The starting design was a 120-residue nanobody modelled against a YlxR domain-containing protein from Bacillota.

Target sequence: MENKSGQGKEKRIPERQCLGCNRHRPKREMLRVVRGPDGSISLDFTGKKSGRGAYVCPERKCLQKARKSRRIENNLGCSIPEQVYDEMESELQAYEDRGTGNERAE

Starting nanobody: QVQLQESGGGLVQPGGSLRLSCTASESIDSLIIMGWYRQISGKERELVARIFLLSGSEDYSDSVKGRFTITRDNTKNTVYLQMNSLKRGDTAVYYCNARSFGRYGLEDIWGQGTQVTVSS

Modelled complex:
């Protein structure tokens, strides 16, 4: 069969599964959690950090679900200390609060 | 930075309909999500409906499923919320929201809100 139609090689934006809600979305719509070359774990808002990435929807709820299920650790092949999760969730919480009309950003 | 202009709120009887509009000051092609939140008096702000702008995926809160529909018109940089079968419990200030990735985090942009009042 000459597979020239319906090929996944056409210009489509790569999709990733959210490790929180299991929905598949274009990776440009998703938040990346990166394991860097030095083993550090952090959020990557631009997609430009070096390392292996795991993906969640860009909201704190999906990060929390992925944390509870340990799917980020399984995907990245490492342990993630609770403090690192706390820091990532706090980072997302602060940005989500910023848009509520409060003068003080959180 | 993108600014959001909401319109379409007002007073309506139970069972009635309204359509909210939210127009962005610039092209919405760079945004990830647009949607609507509401704040019912005495309660925390809650998601009503949102649309992911690349995929077209839509999410609705349980309280509005089947009654509200979010749509978009990229040529007008606008999202709409069609609200049907309105109930007194839908009375709230409705806020348009847009989300994008910034250099250092998620960026949210909010409209100023439009009042929807469902009363006989």
């Amino acid at each position: 069969m000459e597979n020239k139609s319906g090929q996944g090689k056409e210009k489509r934006i790569p999709e990733r599964q959210c490790l929180g809600c299991n929905r598949h979305r274009p990776k440009r719509e998703m938040l990346r959690v990166v394991r860097g070359p030095d083993g550090s774990i952090s959020l990557d808002f631009t997609g430009k950090k070096s390392g292996r990435g795991a993906y969640v929807c860009p909201e704190r709820k999906c990060l929390q679900k992925a944390r509870k299920s340990r799917r980020i650790e399984n995907n990245l092949g490492c342990s993630i200390p609770e403090q690192v999760y706390d820091e990532m969730e706090s980072e997302l919480q602060a940005y989500e609060d910023r848009g509520t009309g409060n003068e003080r950003a959180e | 930075q993108v600014q959001l202009q909401e319109s379409g709120g007002g007073l309506v009887q139970p069972g009635g309909s309204l359509r909210l509009s939210c127009t962005a000051s610039e092209s919405i092609d760079s945004l990830i999500i647009m949607g609507w939140y509401r704040q019912i008096s005495g309660k925390e702000r809650e998601l009503v409906a949102r649309i992911f702008l690349l995929s077209g995926s839509e999410d609705y809160s349980d309280s509005v499923k089947g009654r509200f529909t979010i749509t978009r018109d990229n040529t007008k940089n606008t999202v709409y919320l069609q609200m049907n079968s309105l109930k007194r419990g839908d009375t709230a200030v409705y806020y348009c929201n847009a989300r994008s990735f910034g250099r250092y985090g998620l960026e949210d942009i909010w409209g100023q809100g439009t009042q929807v009042t469902v009363s006989s």

Residues are numbered sequentially along each chain, not by an antibody scheme. The structures were all computed, so every effect on binding below is a prediction, not a measurement.

The nanobody sat mainly on CDR2 and CDR3. In CDR2, Phe52, Leu54 and Ser55 gathered around the target's Glu29, which Ile32 of CDR1 also touched. The binder's Asp59 formed salt bridges with target Arg23 and Arg25, and its Arg50 with target Glu59. In CDR3, Phe101 and Leu106 covered a largely hydrophobic patch including the target's Met30, Leu31, Phe45, Pro58 and Leu92, while Arg99 paired with target Glu96.

## Step 1: positions 54 and 101

Changing leucine 54 to phenylalanine and phenylalanine 101 to valine gave a design that scored below the parent sequence, meaning the best design so far. Phe54 kept leucine's contacts and added the target's Arg28. Val101 touched only target Phe45, giving up Glu29, Met30, Leu31 and Pro58. That lost packing was the likelier cause, though the edits were not separated.

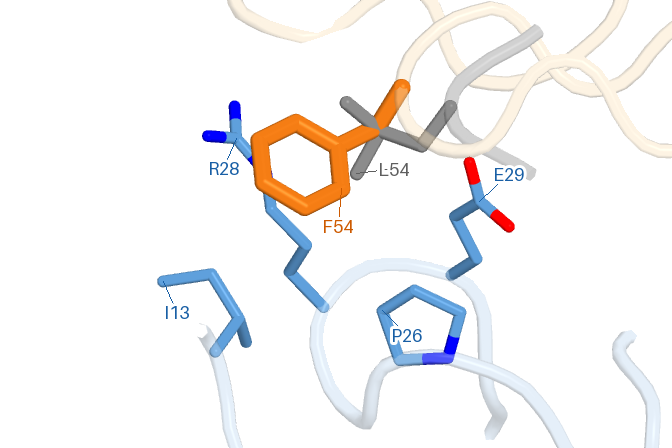
Leucine 54 to phenylalanine near target Ile13, Pro26, Arg28 and Glu29, with the old side chain gray, the new one orange and target residues blue. Throughout, dashed lines are the polar contacts of just the one model drawn; the description keeps to bonds found in a majority of the models.

## Step 2: position 55

Serine 55 to asparagine was expected to hurt badly. Ser55 had rested against the target's Pro26 and hydrogen-bonded to its Glu29, while the variant could not be placed reliably. Asparagine can also donate hydrogen bonds, so its extra bulk may have been the problem in this part of CDR2.

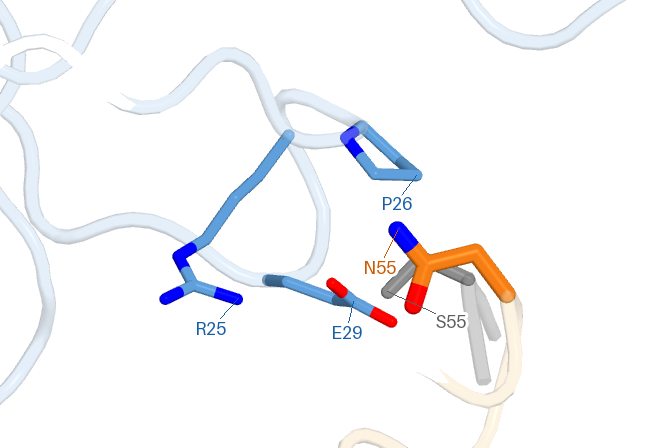
Serine 55 to asparagine, laid onto the earlier pose beside target Arg25, Pro26 and Glu29.

## Step 3: position 54

With leucine 54 to tyrosine, the design scored above the parent sequence. Tyr54 retained packing with the target's Ile13, Pro26 and Glu29, plus the backbone hydrogen bond to Glu29, and also reached Arg28. A ring with a polar tip plausibly suited this mix of nonpolar and charged surface. The edit was carried forward.

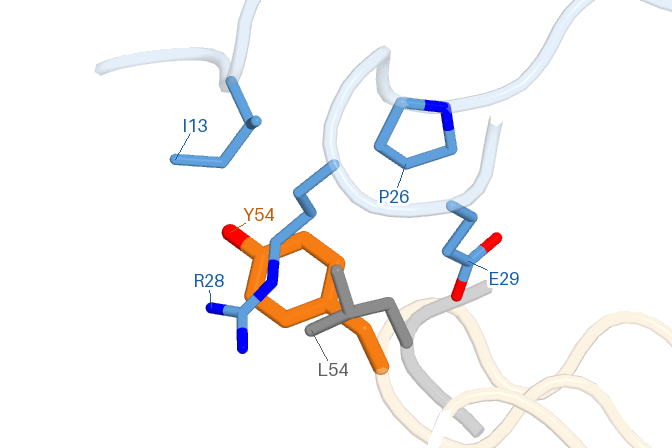
Leucine 54 to tyrosine among target Ile13, Pro26, Arg28 and Glu29.

## Step 4: positions 101 and 105

Phenylalanine 101 to histidine, together with glycine 105 to serine, scored far below the parent sequence. No dependable binding mode emerged. Phe101 had lain on the target's Met30, Leu31 and Pro58, probably a poor setting for a polar ring. Gly105 had only grazed target Phe45, but replacing a glycine can also strain a loop.

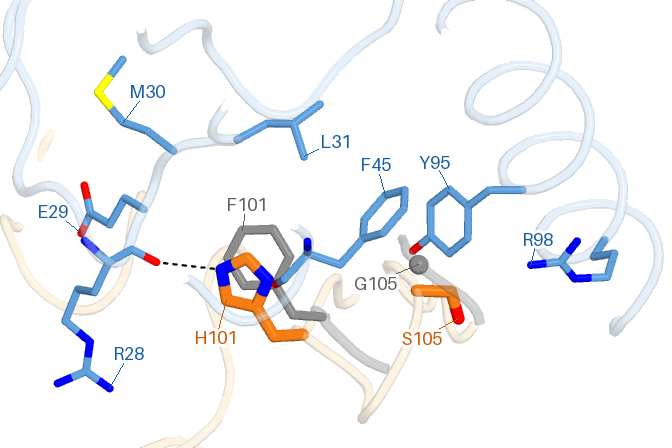
Phenylalanine 101 to histidine and glycine 105 to serine, with target Met30, Leu31, Phe45 and Tyr95.

## Step 5: positions 52 and 55

Phenylalanine 52 to arginine and serine 55 to arginine were expected to hurt severely as a pair. The model lost any clear placement. Both original residues had contacted the target's Glu29, but Phe52 also lay on its Arg25 and Pro58. Repulsion from Arg25, or crowding at position 55, may have outweighed any attraction to the glutamate.

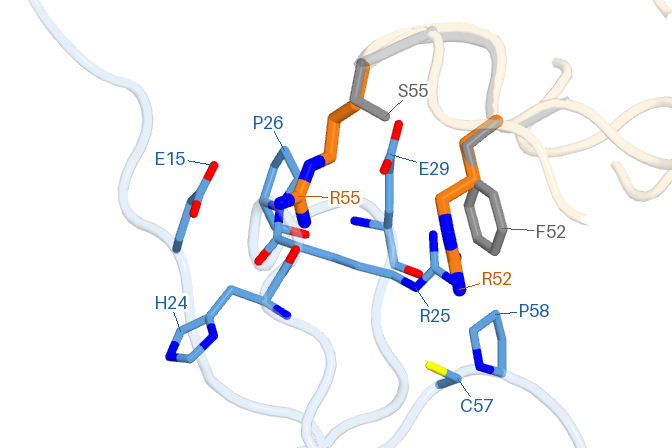
Phenylalanine 52 and serine 55 to arginine, laid onto the earlier pose near target Arg25, Pro26, Glu29 and Pro58.

## Step 6: positions 59 and 106

Combining aspartate 59 to asparagine with leucine 106 to serine put the score far below that of the parent sequence. The pose became uncertain. One edit removed the charge that paired with target Arg23 and Arg25; the other removed the hydrophobic side chain covering target Phe45, Pro58 and Leu92. Either could have been responsible.

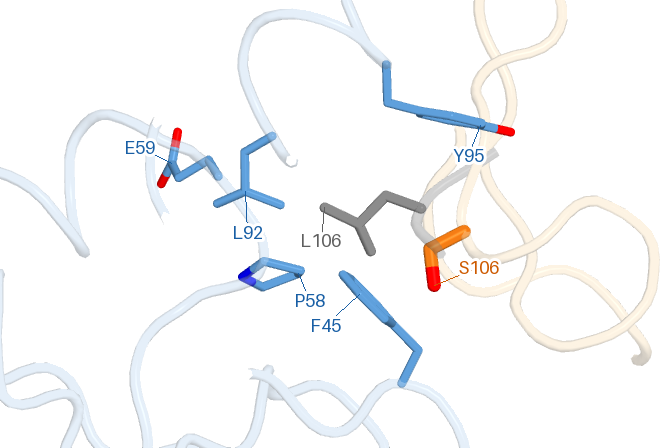
Leucine 106 to serine, laid onto the earlier pose by target Phe45, Pro58 and Leu92.

## Step 7: positions 52 and 108

The variant with phenylalanine 52 to tyrosine and aspartate 108 to glutamate scored below the parent sequence. Tyr52 kept its packing and added a hydrogen bond to the target's Glu59. However, the binder's Asp59 now sat near that same glutamate, and Glu108 in CDR3 pressed against target Glu96. These two acid pairs may have cost more than the new bond gave.

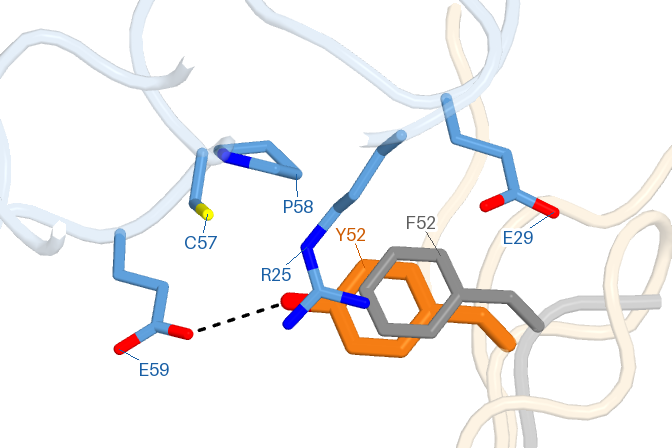
Phenylalanine 52 to tyrosine beside target Arg25, Glu29, Pro58 and Glu59.

## Step 8: positions 53 and 108

Leucine 53 to valine plus aspartate 108 to valine was expected to help. Position 53 hardly met the target's Glu29 either way. Val108 packed against target Tyr95 and Glu96, which aspartate had only brushed, so removing a negative charge beside Glu96 was a plausible contributor. The binder's Ile33 also gained contact with target Pro58, while its Leu106 left target Leu92. Both edits were kept.

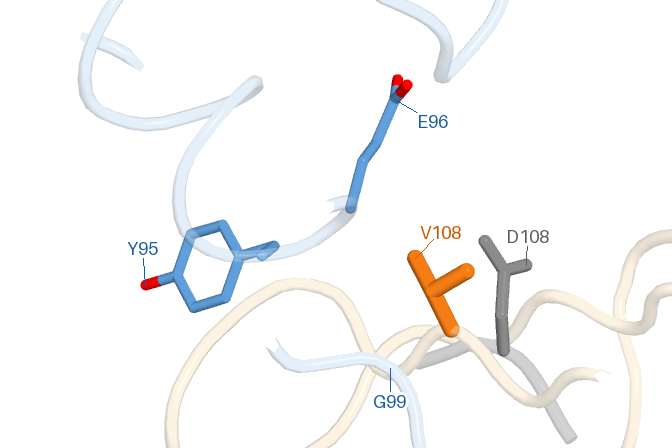
Aspartate 108 to valine next to target Tyr95, Glu96 and Gly99.

## Step 9: positions 53 and 55

Valine 53 to isoleucine and serine 55 to glycine together scored above the parent sequence. Ile53 stayed peripheral. Gly55 gave up serine's side-chain contacts but preserved the backbone hydrogen bond to the target's Glu29. Target Arg23 now bonded to the backbone of binder Glu58 instead of to binder Ser57. Glycine may have let CDR2 settle more comfortably, though neither edit was tested alone. Both were carried forward.

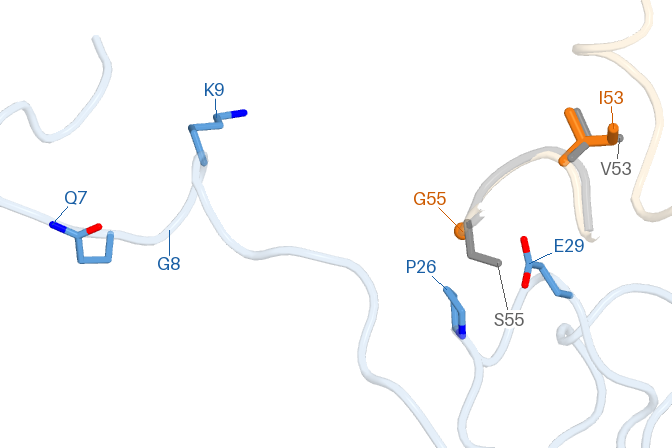
Serine 55 to glycine and valine 53 to isoleucine, with target Pro26 and Glu29.

## Step 10: positions 52 and 59

Pairing phenylalanine 52 to tyrosine with aspartate 59 to glutamate was expected to hurt considerably. Tyr52 still lay on the target's Arg25 and Glu29, and the binder's new Glu59 still bridged to target Arg23 and Arg25. The backbone bond from binder Glu58 and Phe101's contact with target Glu29 disappeared, but these shifts did not clearly explain so large a drop.

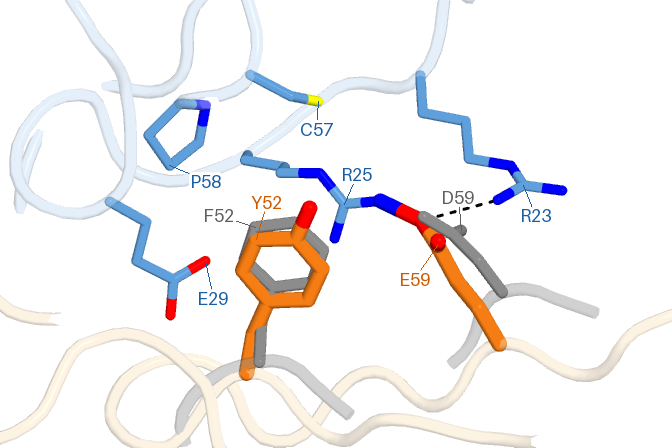
Phenylalanine 52 to tyrosine and aspartate 59 to glutamate, near target Arg23, Arg25 and Glu29.

## Step 11: position 106

On its own, leucine 106 to aspartate scored far below the parent sequence. Leucine had nestled against the target's Phe45, Pro58 and Tyr95; with aspartate, no convincing pose was found. Burying a carboxylate against nonpolar groups is costly, so this pointed to a need for hydrophobic packing here, consistent with the serine in step 6.

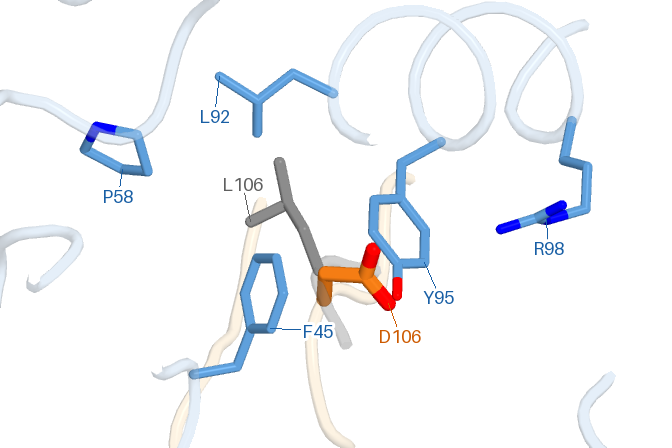
Leucine 106 to aspartate, laid onto the earlier pose by target Phe45, Pro58 and Tyr95.

## Step 12: positions 54 and 104

Tyrosine 54 to methionine with tyrosine 104 to lysine scored about level with the parent sequence. Met54 reproduced tyrosine's contacts with target Ile13, Pro26, Arg28 and Glu29, suggesting that reach mattered more than aromaticity. Position 104 bonded to target Tyr95 through the backbone, an interaction lysine preserved. Neither edit was adopted.

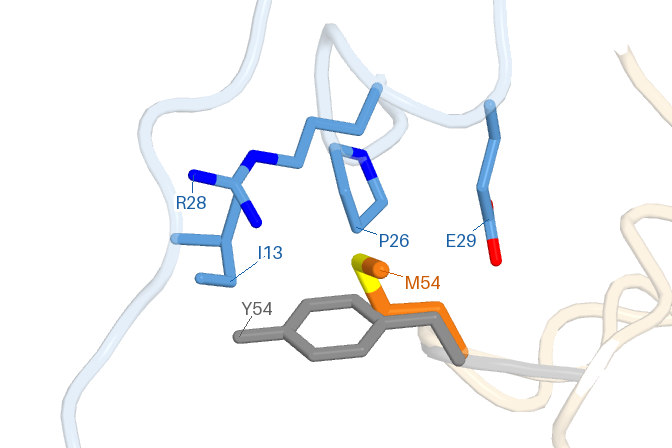
Tyrosine 54 to methionine among target Ile13, Pro26, Arg28 and Glu29.

## Step 13: position 52

Phenylalanine 52 to tryptophan was expected to make little difference. The larger ring kept the target's Arg25 and Glu29 and extended to its Cys57 and Pro58. Meanwhile, the binder's Ile33 and Arg99 lost their contacts with Pro58, and its Glu58 lost the bond to target Arg23. Gains and losses may have cancelled, and the parent sequence stayed unchanged.

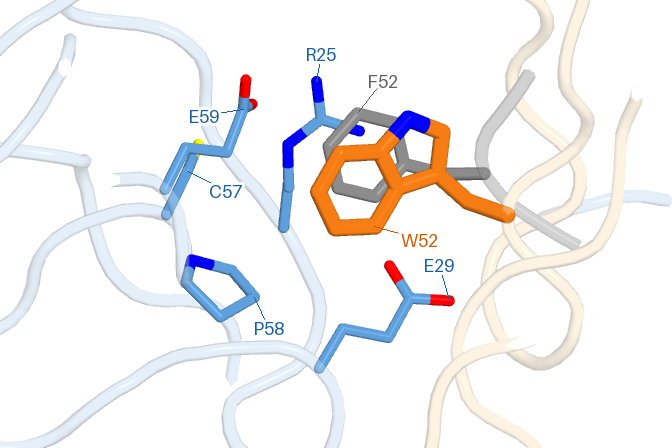
Phenylalanine 52 to tryptophan against target Arg25, Glu29, Cys57 and Pro58.

## Step 14: positions 52 and 108

After phenylalanine 52 to leucine and valine 108 to isoleucine, the design scored far below the parent sequence. Its placement was unreliable. Val108 had only skimmed the target in the parent model, whereas Phe52 had packed on target Arg25 and Glu29. Losing that flat ring seemed the more probable cause, although isoleucine could have contributed.

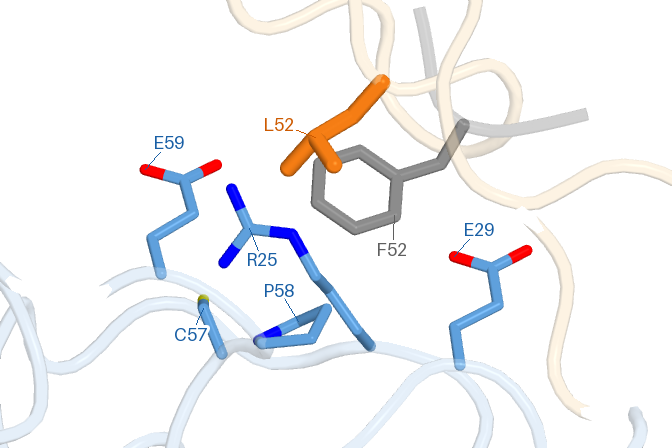
Phenylalanine 52 to leucine near target Arg25, Glu29 and Pro58.

## Step 15: positions 33 and 108

Isoleucine 33 to valine alongside valine 108 to serine was expected to hurt a great deal. In CDR1, the shorter Val33 no longer reached the target's Pro58, and the binder's Phe101 lost both Pro58 and Glu29. Ser108, like valine, made only glancing contact with target Tyr95, Glu96 and Gly99. Looser packing around Pro58 may have contributed, though binder Phe52 picked up that contact.

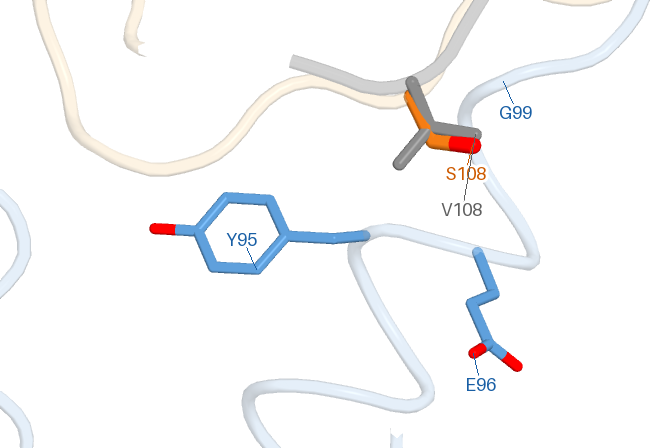
Valine 108 to serine beside target Tyr95, Glu96 and Gly99.

## Step 16: positions 99 and 106

A variant carrying arginine 99 to valine and leucine 106 to phenylalanine scored far below the parent sequence. Val99 lacked arginine's salt bridge to the target's Glu96 and its hydrogen bond to the backbone of target Pro58. Phe106 reached target Leu31 and Leu92 but left Pro58, while the binder's Phe101 lost target Phe45. Both the missing polar anchor and crowding by the new ring were plausible causes.

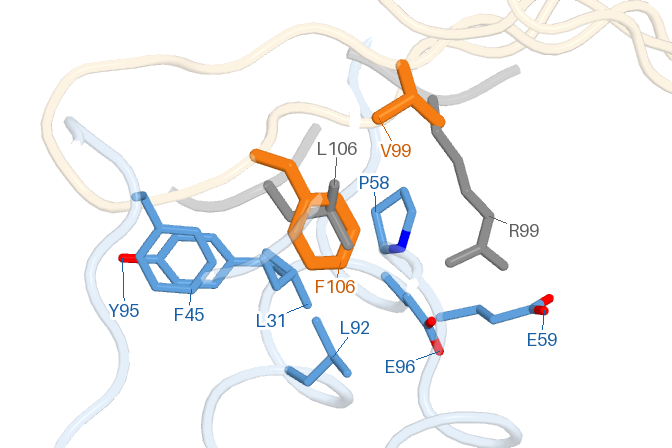
Arginine 99 to valine and leucine 106 to phenylalanine, with target Leu31, Phe45, Pro58, Leu92 and Glu96.

## Step 17: positions 52 and 101

Phenylalanine 52 to tryptophan, this time with phenylalanine 101 to leucine, scored above the parent sequence. Trp52 again spanned the target's Arg25, Glu29, Cys57 and Pro58, while Leu101 held just Met30 and Pro58. New hydrogen bonds joined binder Tyr54 to target Arg28, and the backbone of binder Gly102 to that of target Phe45. The binder's Asp59 lost its bridge to target Arg25.

Since tryptophan alone had been neutral in step 13, the gain appeared to depend on leucine, by itself or in combination. Its smaller side chain may have let CDR3 approach more closely while staying hydrophobic. Both edits were kept.

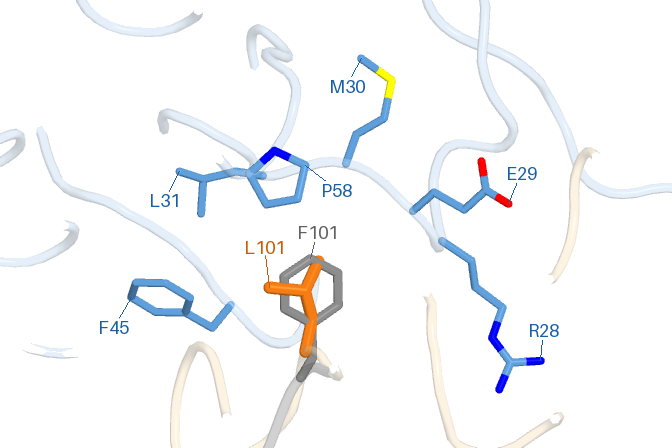
Phenylalanine 101 to leucine near target Glu29, Met30, Phe45 and Pro58.

## Step 18: positions 32 and 52

Isoleucine 32 to glycine with tryptophan 52 to aspartate was expected to hurt heavily. The model offered no trustworthy pose. Both original side chains had packed on the target's Glu29, so the edits probably uncovered that surface while placing an acid beside it. The nearby target Arg25 apparently could not compensate.

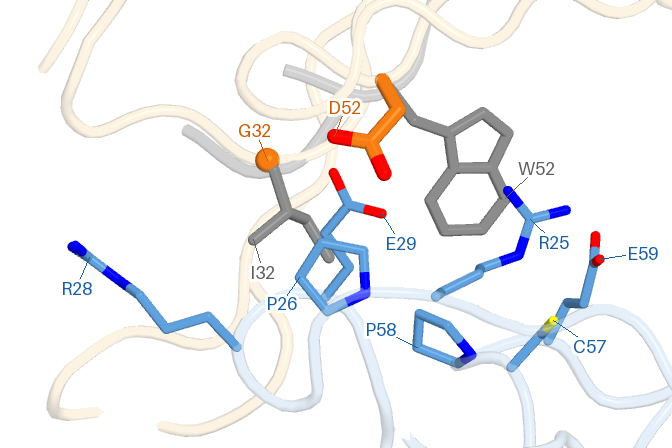
Isoleucine 32 to glycine and tryptophan 52 to aspartate, laid onto the earlier pose near target Arg25, Glu29, Cys57 and Pro58.

## The resulting design

The best design came from step 17 and scored far above the start, with a confidently predicted interface. It differed by Trp52, Ile53, Tyr54, Gly55, Leu101 and Val108.

Final nanobody: QVQLQESGGGLVQPGGSLRLSCTASESIDSLIIMGWYRQISGKERELVARIWIYGGSEDYSDSVKGRFTITRDNTKNTVYLQMNSLKRGDTAVYYCNARSLGRYGLEVIWGQGTQVTVSS

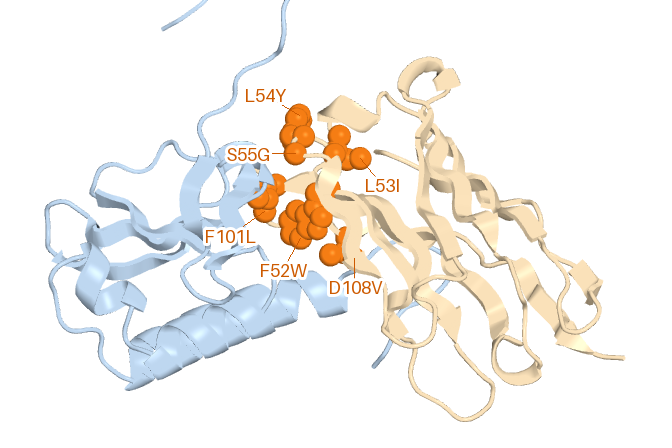
The whole final complex, with the target pale blue, the binder pale orange and side chains that differ from the start as orange spheres.

Around the target's Arg25, Pro26, Arg28 and Glu29, the predictions favored tryptophan or phenylalanine at binder position 52, a far-reaching side chain such as tyrosine at 54, and glycine or serine at 55. Over the target's Met30, Phe45, Pro58 and Tyr95, they favored leucines at 101 and 106, with uncharged valine at 108 beside target Glu96. The best design also retained Ile32, Ile33 and three salt bridges: binder Arg50 to target Glu59, Asp59 to target Arg23, and Arg99 to target Glu96.

The predictions argued most directly against asparagine at 55 and aspartate at 106, each tested alone. Paired edits suggested, less firmly, avoiding bulk at 55, tyrosine or non-aromatic residues at 52, valine or histidine at 101, an acid at 108, and substitutions at 59 or 99.